Side-chain replacements in a minibinder against a hemerythrin-like protein

The target, a hemerythrin-like domain-containing protein from Alcaligenaceae: MNKAEIPLAQRDALTLMLDGHCAVKKLFKDFGKTADPEIREAIAHEACMTLTVLAQIEEELFYPFLRAQNPAAFGRLLDKAVVEHGVARNLIAQIQGMTSDDPLFHARVSVLGEYIGHHIEEEEGELFPKLVVLNVDLRDIAKKLQQRKEEIATVAHLA

The starting binder, 65 residues long: SSEAEILANLLASMEWNSEYIPKGYTREQLERLLRSAKRLARIDKENKEKYSEIIKRIEEFIRSA

The predicted pose of the binder on its target:
């Protein structure tokens, strides 16, 4: 999805999500390219944190807003996305309970990356275009999403 | 170099998630990353300037953590 071609009503919200998706995809791609254990651990940690933040703002704010706008248009897609977040959250918890010298570390991070890649493809290929086609106004929720992301980052810093 | 690009992408992601302080990293994690960046800088001398910027950014994160 080309960010410059997104209408103003959806641009800020979808740009925030697309930037997060792009960052996560790059992290998993780079995880597969490096043999350095410290860089692998840092990449896996960053990817897990980013996914946790994205899933949290989507489930708290974005998905309830979209469902309320048009339950018939979005309900099934959003239900599937929430279940997929649950699977991802389980893998994230397993990875964060490991050290990089665990024999399954690389495999679990790789499986998470493949799973998230399919999830991202479904959002960018179906949910996001549908928001544009149905002309859902996302300008107000975009501000709430950004504010919430910053709040979560602040609490994680204090923890 | 592939490793230099990987480190640059990691740092860009950390900045996207926070203003200037990496969230959820311990000082020890950042110091291990710094040691790896310095080791790679010695091996890949053709990217010396790129690694110099990467090392500077990690050191800034450590001072802020």
């Amino acid at each position: 999805m080309n960010k410059a071609e997104i209408p103003l009503a959806q641009r800020d919200a979808l740009t925030l999500m697309l930037d997060g998706h792009c960052a996560v995809k790059k992290l998993f791609k780079d995880f597969g390219k490096t043999a350095d254990p410290e860089i692998r651990e840092a990449i896996a940690h960053e990817a897990c944190m980013t996914l946790t933040v994205l899933a949290q703002i989507e489930e708290e704010l974005f998905y309830p807003f979209l469902r309320a706008q048009n339950p018939a248009a979005f309900g099934r897609l959003l239900d599937k996305a929430v279940v997929e977040h649950g699977v991802a959250r389980n893998l994230i918890a397993q990875i964060q309970g490991m050290t990089s010298d665990d024999p399954l570390f690389h495999a679990r991070v790789s499986v998470l990356g493949e799973y998230i890649g399919h999830h991202i493809e479904e959002e960018e290929g179906e949910l996001f275009p549908k928001l544009v086609v149905l002309n859902v106004d996302l300008r107000d929720i975009a501000k709430k999403l950004q504010q919430r992301k910053e709040e979560i980052a602040t609490v994680a810093h204090l923890a | 170099s592939s490793e230099a690009e990987i480190l640059a992408n990691l740092l860009a992601s950390m900045e996207w998630n926070s203003e200037y302080i990496p969230k959820g990293y311990t000082r020890e994690q950042l110091e291990r990353l710094l040691r790896s960046a310095k080791r790679l800088a010695r091996i890949d001398k053709e990217n010396k300037e790129k690694y110099s910027e990467i090392i500077k950014r990690i050191e800034e994160f450590i001072r802020s953590a």

The site was mostly helical. The binder's first helix ran past target Thr34, Ile39, Leu27, Glu46 and Gly20, the following loop lay by target His45 and His157, and the second helix faced target Asp36 and Glu38. Every structure and binding outcome here was computed, not measured. Each round started from the best design so far, called the template.

1. The first round put leucine in place of Met14 and arginine in place of Lys23. The methionine's backbone had hydrogen-bonded to target Glu46, and the lysine had rested against target Ala153 and His157. The variant's affinity was estimated to be lower than the template's. No reliable binding arrangement emerged, so neither of these fairly conservative replacements could be singled out.

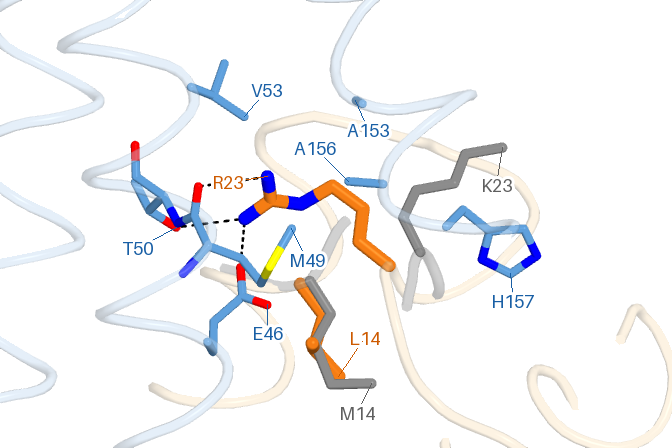
Leucine at 14 and arginine at 23 near target Glu46, Ala153 and His157, with old side chains gray, new ones orange and target residues blue. The close-ups each come from a single predicted structure, whose polar contacts are dashed; a bond that most other predictions lack is treated as absent in the text.

2. Next came glutamate in place of Trp16, which had contacted target Asp19, Gly20 and Lys149, with a backbone hydrogen bond to that lysine. Predicted binding trailed the template's badly, and the binder could not be placed with confidence. A broad ring can cover the surface over a glycine; glutamate probably lost that cover while bringing negative charge near target Asp19.

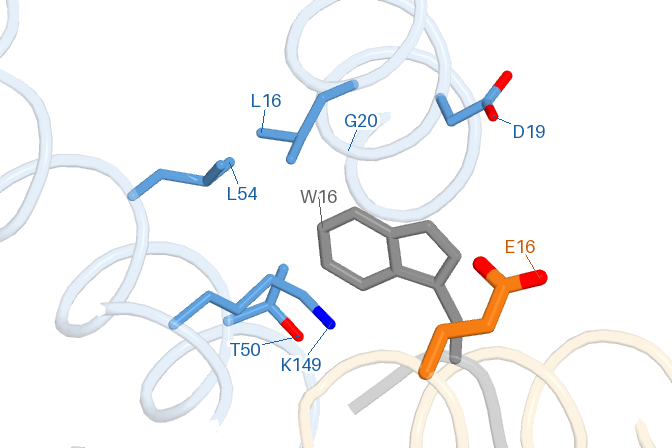
Glutamate at 16, laid onto the template's pose, with target Asp19, Gly20 and Lys149.

3. This round tried lysine in place of Glu3, which had touched and hydrogen-bonded to target Thr34, and histidine in place of Lys23, the neighbor of target Ala153 and His157. With both, the binder appeared in the model to bind less tightly, and its position was uncertain. Lysine cannot accept a hydrogen bond as glutamate can, but the histidine may have contributed too.

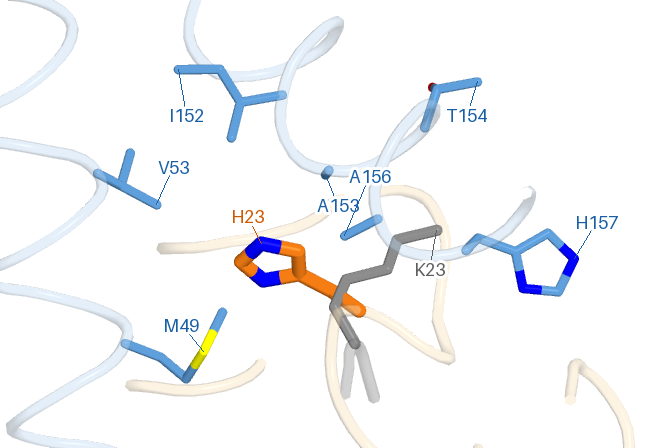
Histidine at 23 with target Ala153, Ala156 and His157.

4. Lysine in place of Glu3 returned, with alanine in place of Leu33 and tyrosine in place of Arg39. The glutamate had bonded to target Thr34, the leucine had grazed target Ile39 and Ala42, and the arginine had formed a salt bridge with target Asp36. Affinity was estimated to be far below the template's, with no dependable pose. Removing the salt bridge was one plausible cause among several.

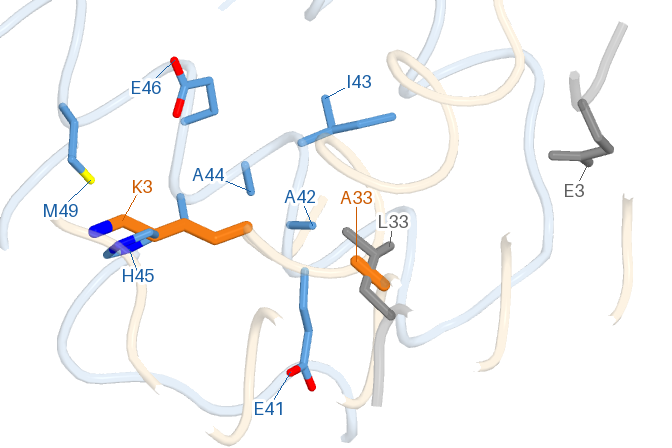
Lysine at 3 and alanine at 33, laid onto the template's pose, with target Ala42, His45 and Glu46.

5. The replacements were arginine in place of Glu3, histidine in place of Arg32 and arginine in place of Leu40. The old residues had, respectively, bonded to target Thr34, salt-bridged to target Glu38 and brushed target Ile39. Computed binding fell far behind the template's, and no convincing complex formed. Histidine, shorter and mostly neutral, would substitute poorly in a salt bridge, though its effect was not isolated.

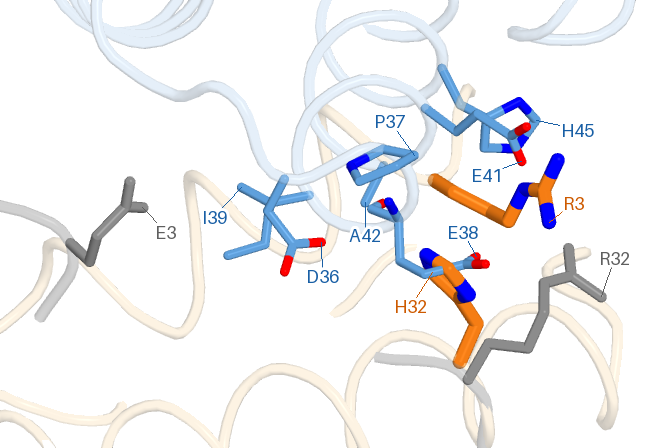
Arginine at 3 and histidine at 32, laid onto the template's pose, with target Asp36, Glu38 and Ile39.

6. Valine went in place of Ile6, which had lain against target Asp30, Lys33 and Thr34, and alanine in place of Leu10, which had met target Ala42 and Glu46. The binder was predicted to bind much less tightly, and its placement was unresolved. Shortening both side chains probably left the first helix's nonpolar face underfilled.

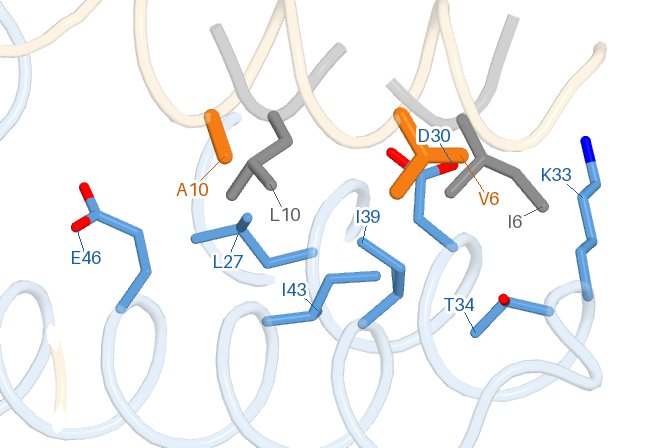
Valine at 6 and alanine at 10 with target Asp30, Lys33, Thr34 and Glu46.

7. This round combined histidine in place of Ser13, glutamine in place of Lys23 and alanine in place of Ser36. Ser13 had touched target Leu27 and hydrogen-bonded to target Glu46, Lys23 had met target Ala153 and His157, and Ser36 had skimmed target Asp36 and Glu38. Estimated affinity was higher than the template's, and all three were carried forward. His13 kept the serine's contacts and also reached target Ala23 and Thr50, while Gln23 touched target His157 and Ala36 met target Glu38. The ring plausibly filled space without sacrificing polarity, although the credit could not be divided.

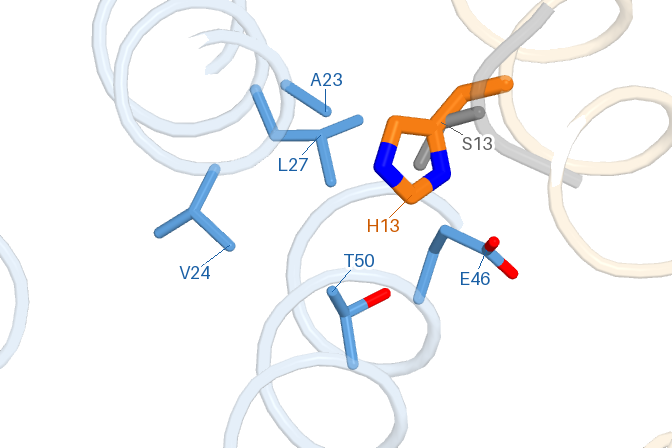
Histidine at 13 with target Ala23, Leu27, Glu46 and Thr50.

8. Phenylalanine went in place of Pro22, a loop residue with no consistent target contact. Modelled binding trailed the template's by a wide margin, without a trustworthy pose. The contacts did not explain this; proline's rigidity may have been shaping the loop.

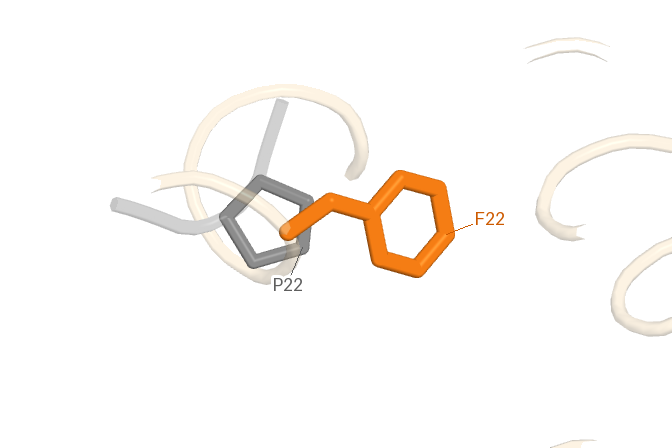
Phenylalanine at 22, laid onto the template's pose, with no target residue close enough to draw.

9. Next were valine in place of Glu3 and tyrosine in place of Arg32. The glutamate had hydrogen-bonded to target Thr34 and the backbone of target Ala35, and the arginine had salt-bridged to target Glu38 and Glu41. The binder appeared, by prediction, to bind far less tightly and found no settled position. Valine's side chain cannot hydrogen-bond and tyrosine lacks a positive charge, so either loss could have mattered.

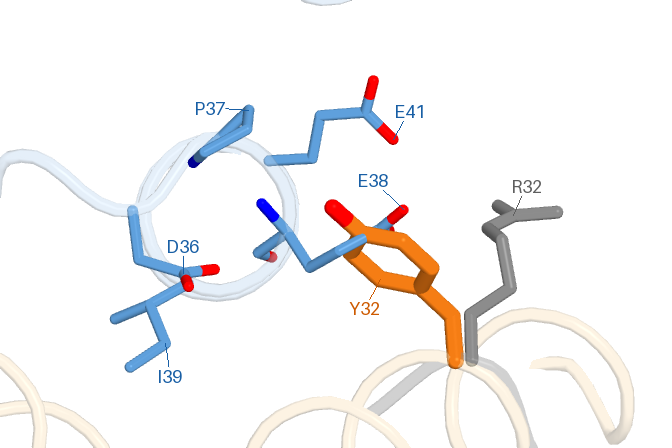
Tyrosine at 32, laid onto the template's pose, with target Glu38 and Glu41.

10. This round used glutamine in place of Glu3, the partner of target Thr34 and Ala35, and isoleucine in place of Leu33, which had touched target Ala42. Affinity was estimated to be lower than the template's. Gln3 bonded to the backbone of target Lys33 and Ala35 but let go of Thr34, while Ile33 still met target Ala42. The lost threonine contact was a possible cause, as was isoleucine's weaker preference for helices.

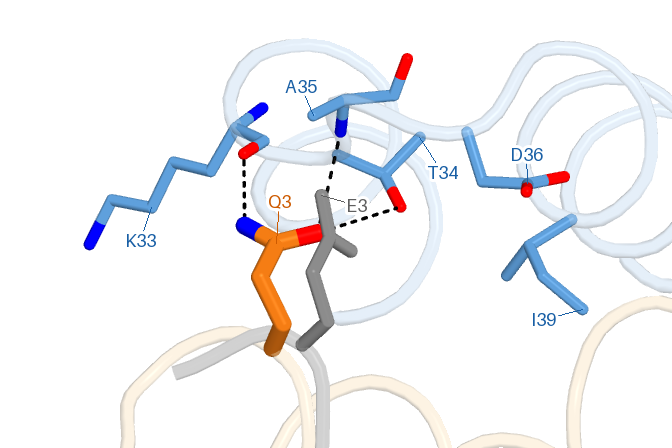
Glutamine at 3 with target Lys33, Thr34 and Ala35.

11. Histidine went in place of Gly24, whose backbone had hydrogen-bonded to target His45, and asparagine in place of Gln29, which had only grazed that histidine. Predicted binding trailed the template's. His24 instead bonded to target Glu46 and touched target Met49, and Asn29 remained marginal. The new contacts may not have repaid the cost of fitting a ring into the loop.

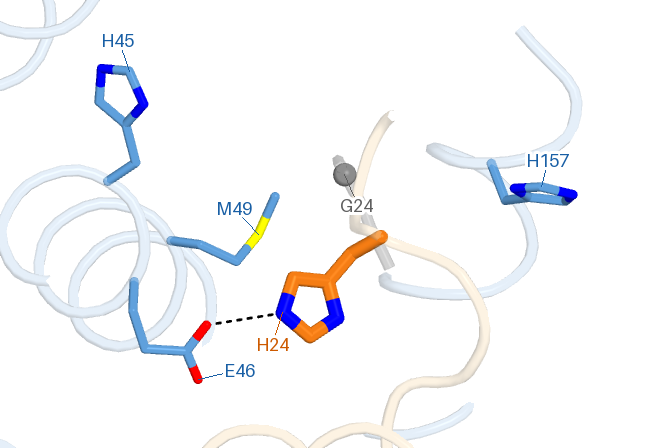
Histidine at 24 with target His45, Glu46 and Met49.

12. The replacements were aspartate in place of Glu3, which had bonded to target Thr34 and Ala35, and glycine in place of Ile21, which had no lasting target contact. With these, the binder was predicted to bind more tightly, and it became the template. Asp3 kept the bond to target Thr34 and touched target Ile39, despite sitting near the like charge of target Asp36. Gly21 made no steady contact. The shorter acid may have fitted better, or glycine may have relaxed the loop.

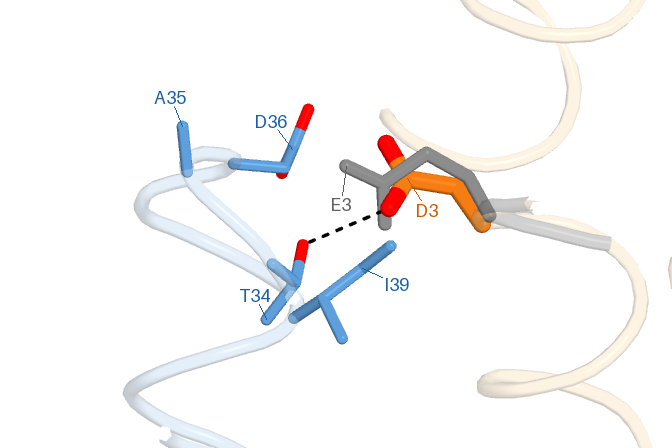
Aspartate at 3 with target Thr34, Asp36 and Ile39.

13. Leucine went in place of Tyr25, which had lain against target His45 and Met49 and hydrogen-bonded to target Glu46. Estimated affinity was higher than the template's, and the leucine was kept. It traded those contacts for target Ala42, a natural partner for an aliphatic side chain. Meanwhile, binder His13 gained a hydrogen bond to target Thr50, and binder Trp16 settled against target Gly20 and Ala23. The smaller residue probably let the first helix seat better.

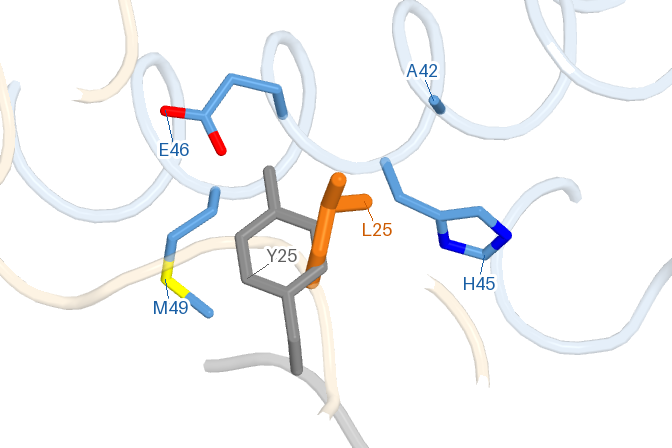
Leucine at 25 with target Ala42, His45, Glu46 and Met49.

14. Serine went in place of Gly24, whose backbone now hydrogen-bonded to target Glu46. Computed binding resembled the template's, so the template stayed. Ser24 bonded to target Glu46 and touched target Met49, but binder His13 lost its bond to target Thr50, and binder Trp16 left target Asp19 and Gly20. Gains and losses seemed to cancel.

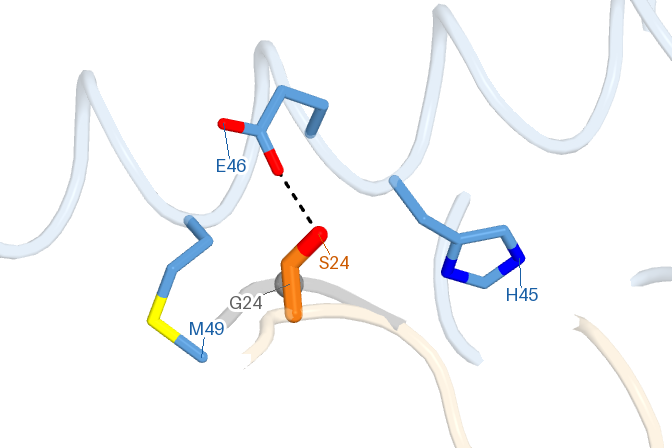
Serine at 24 with target His45, Glu46 and Met49.

15. This round put tyrosine in place of Asp3, which had bonded to target Thr34 and sat by target Asp36 and Ile39. The binder appeared in the model to bind much less tightly. Its pose changed, and Tyr3 touched only target Ile39. Any relief from charge repulsion was apparently outweighed by the added bulk and the lost hydrogen bond.

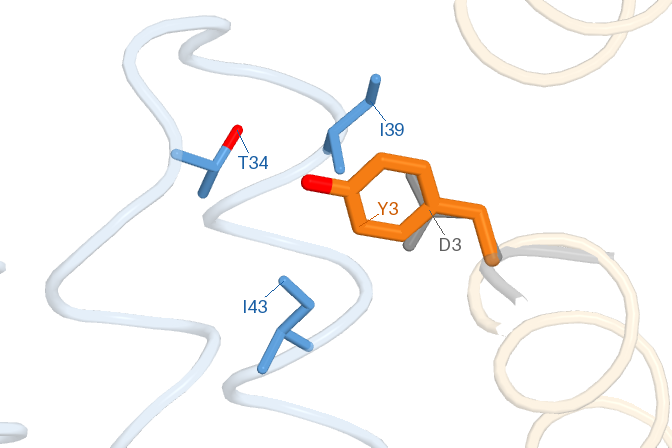
Tyrosine at 3, with the old binder laid onto the new pose, near target Thr34, Ile39 and Ile43.

16. Tryptophan went in place of Gly21, which had lightly brushed target Lys149 and Ala153. Affinity was estimated to be lower than the template's. Trp21 reached target Val53, Leu54 and Lys149, but binder His13 no longer rested against target Thr50, nor binder Trp16 against target Gly20. The ring may have won its hydrophobic patch by nudging the first helix aside.

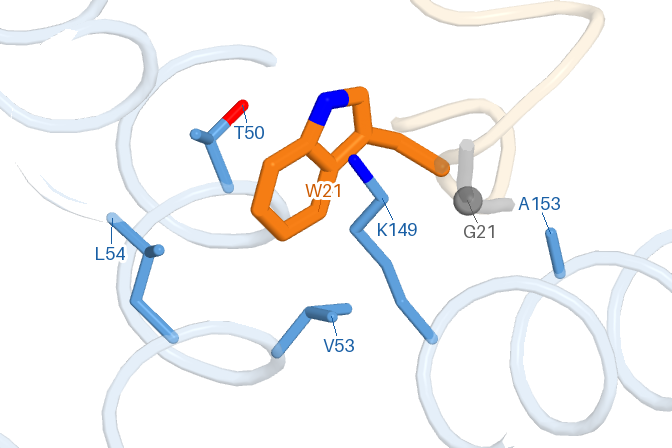
Tryptophan at 21 with target Val53, Leu54 and Lys149.

17. Next came glutamine in place of Asn17 and alanine in place of Gly24. Both had hydrogen-bonded to target Glu46, the glycine through its backbone. Predicted binding surpassed the template's, and both replacements were retained. Gln17 lay along target Glu46 and bonded to target Thr50, while Ala24 touched target Glu46 and Met49. Binder Trp16 also reached target Thr50, and binder His13 lost its bond to target Glu46. Closer packing from glutamine's extra length, alanine's methyl or both probably outweighed the lost bonds.

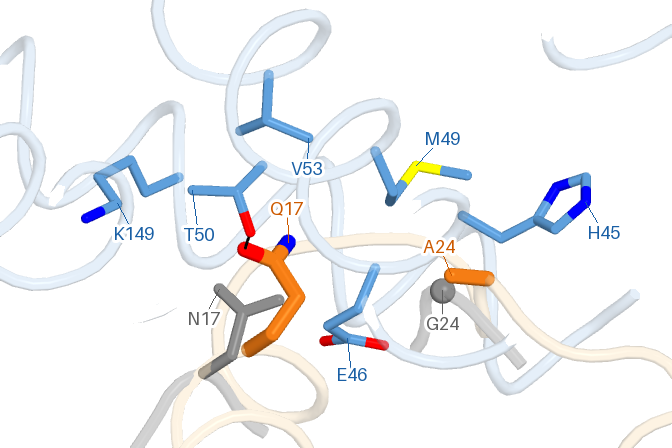
Glutamine at 17 and alanine at 24 with target Glu46, Met49 and Thr50.

18. Proline went in place of Leu7, which had contacted target Ile39, and in place of Glu19, which had skimmed target Ala153. The binder was predicted to bind far less tightly, with no credible pose. Both positions were in the first helix, which proline, lacking a backbone NH, probably disrupted.

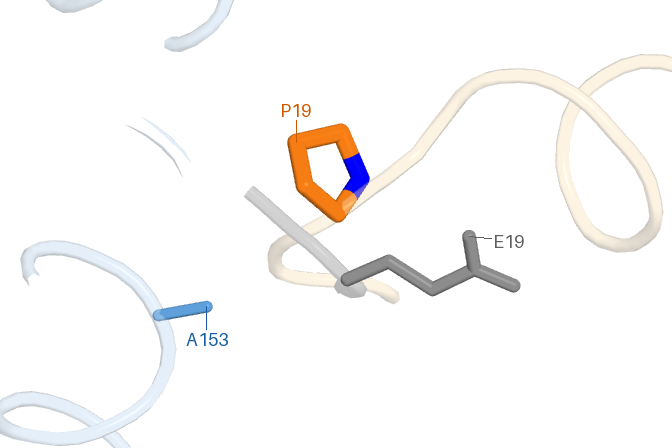
Proline at 19, laid onto the template's pose, with target Ala153.

The best design came from round 17: SSDAEILANLLAHMEWQSEYGPQALTREQLERLLRAAKRLARIDKENKEKYSEIIKRIEEFIRSA

It differed from the start by Asp3, His13, Gln17, Gly21, Gln23, Ala24, Leu25 and Ala36. Its predicted binding was far better, and its interface was modelled with confidence.

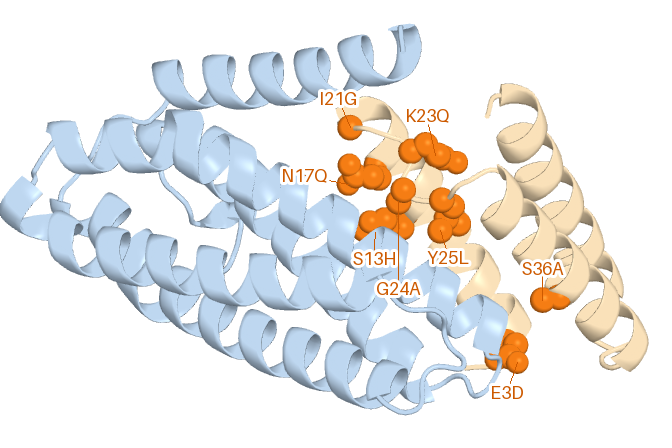
The final complex, with the target pale blue, the binder pale orange and side chains that differ from the start as orange spheres.

Overall, the predictions favored an intact first helix with full-sized nonpolar side chains at binder positions 6, 7 and 10, covering the target from Asp30 to Glu46, and tryptophan at 16 over target Gly20 and Ala23. They favored polar residues that also pack, histidine at 13 and glutamine at 17, around target Glu46 and Thr50, and an acid at 3 bonding to target Thr34. In the binder's loop, they preferred proline at 22, small residues at 21 and 24, and leucine at 25 against target Ala42. Arginines at binder positions 32 and 39 suited the target's acidic Asp36, Glu38 and Glu41.

Several of these preferences rested on combined replacements. The clearest things to avoid, each tested alone, were glutamate at 16 and aromatic bulk at 3, 21 or 22. Variants that removed either arginine or put prolines in the first helix were also predicted to bind much more weakly.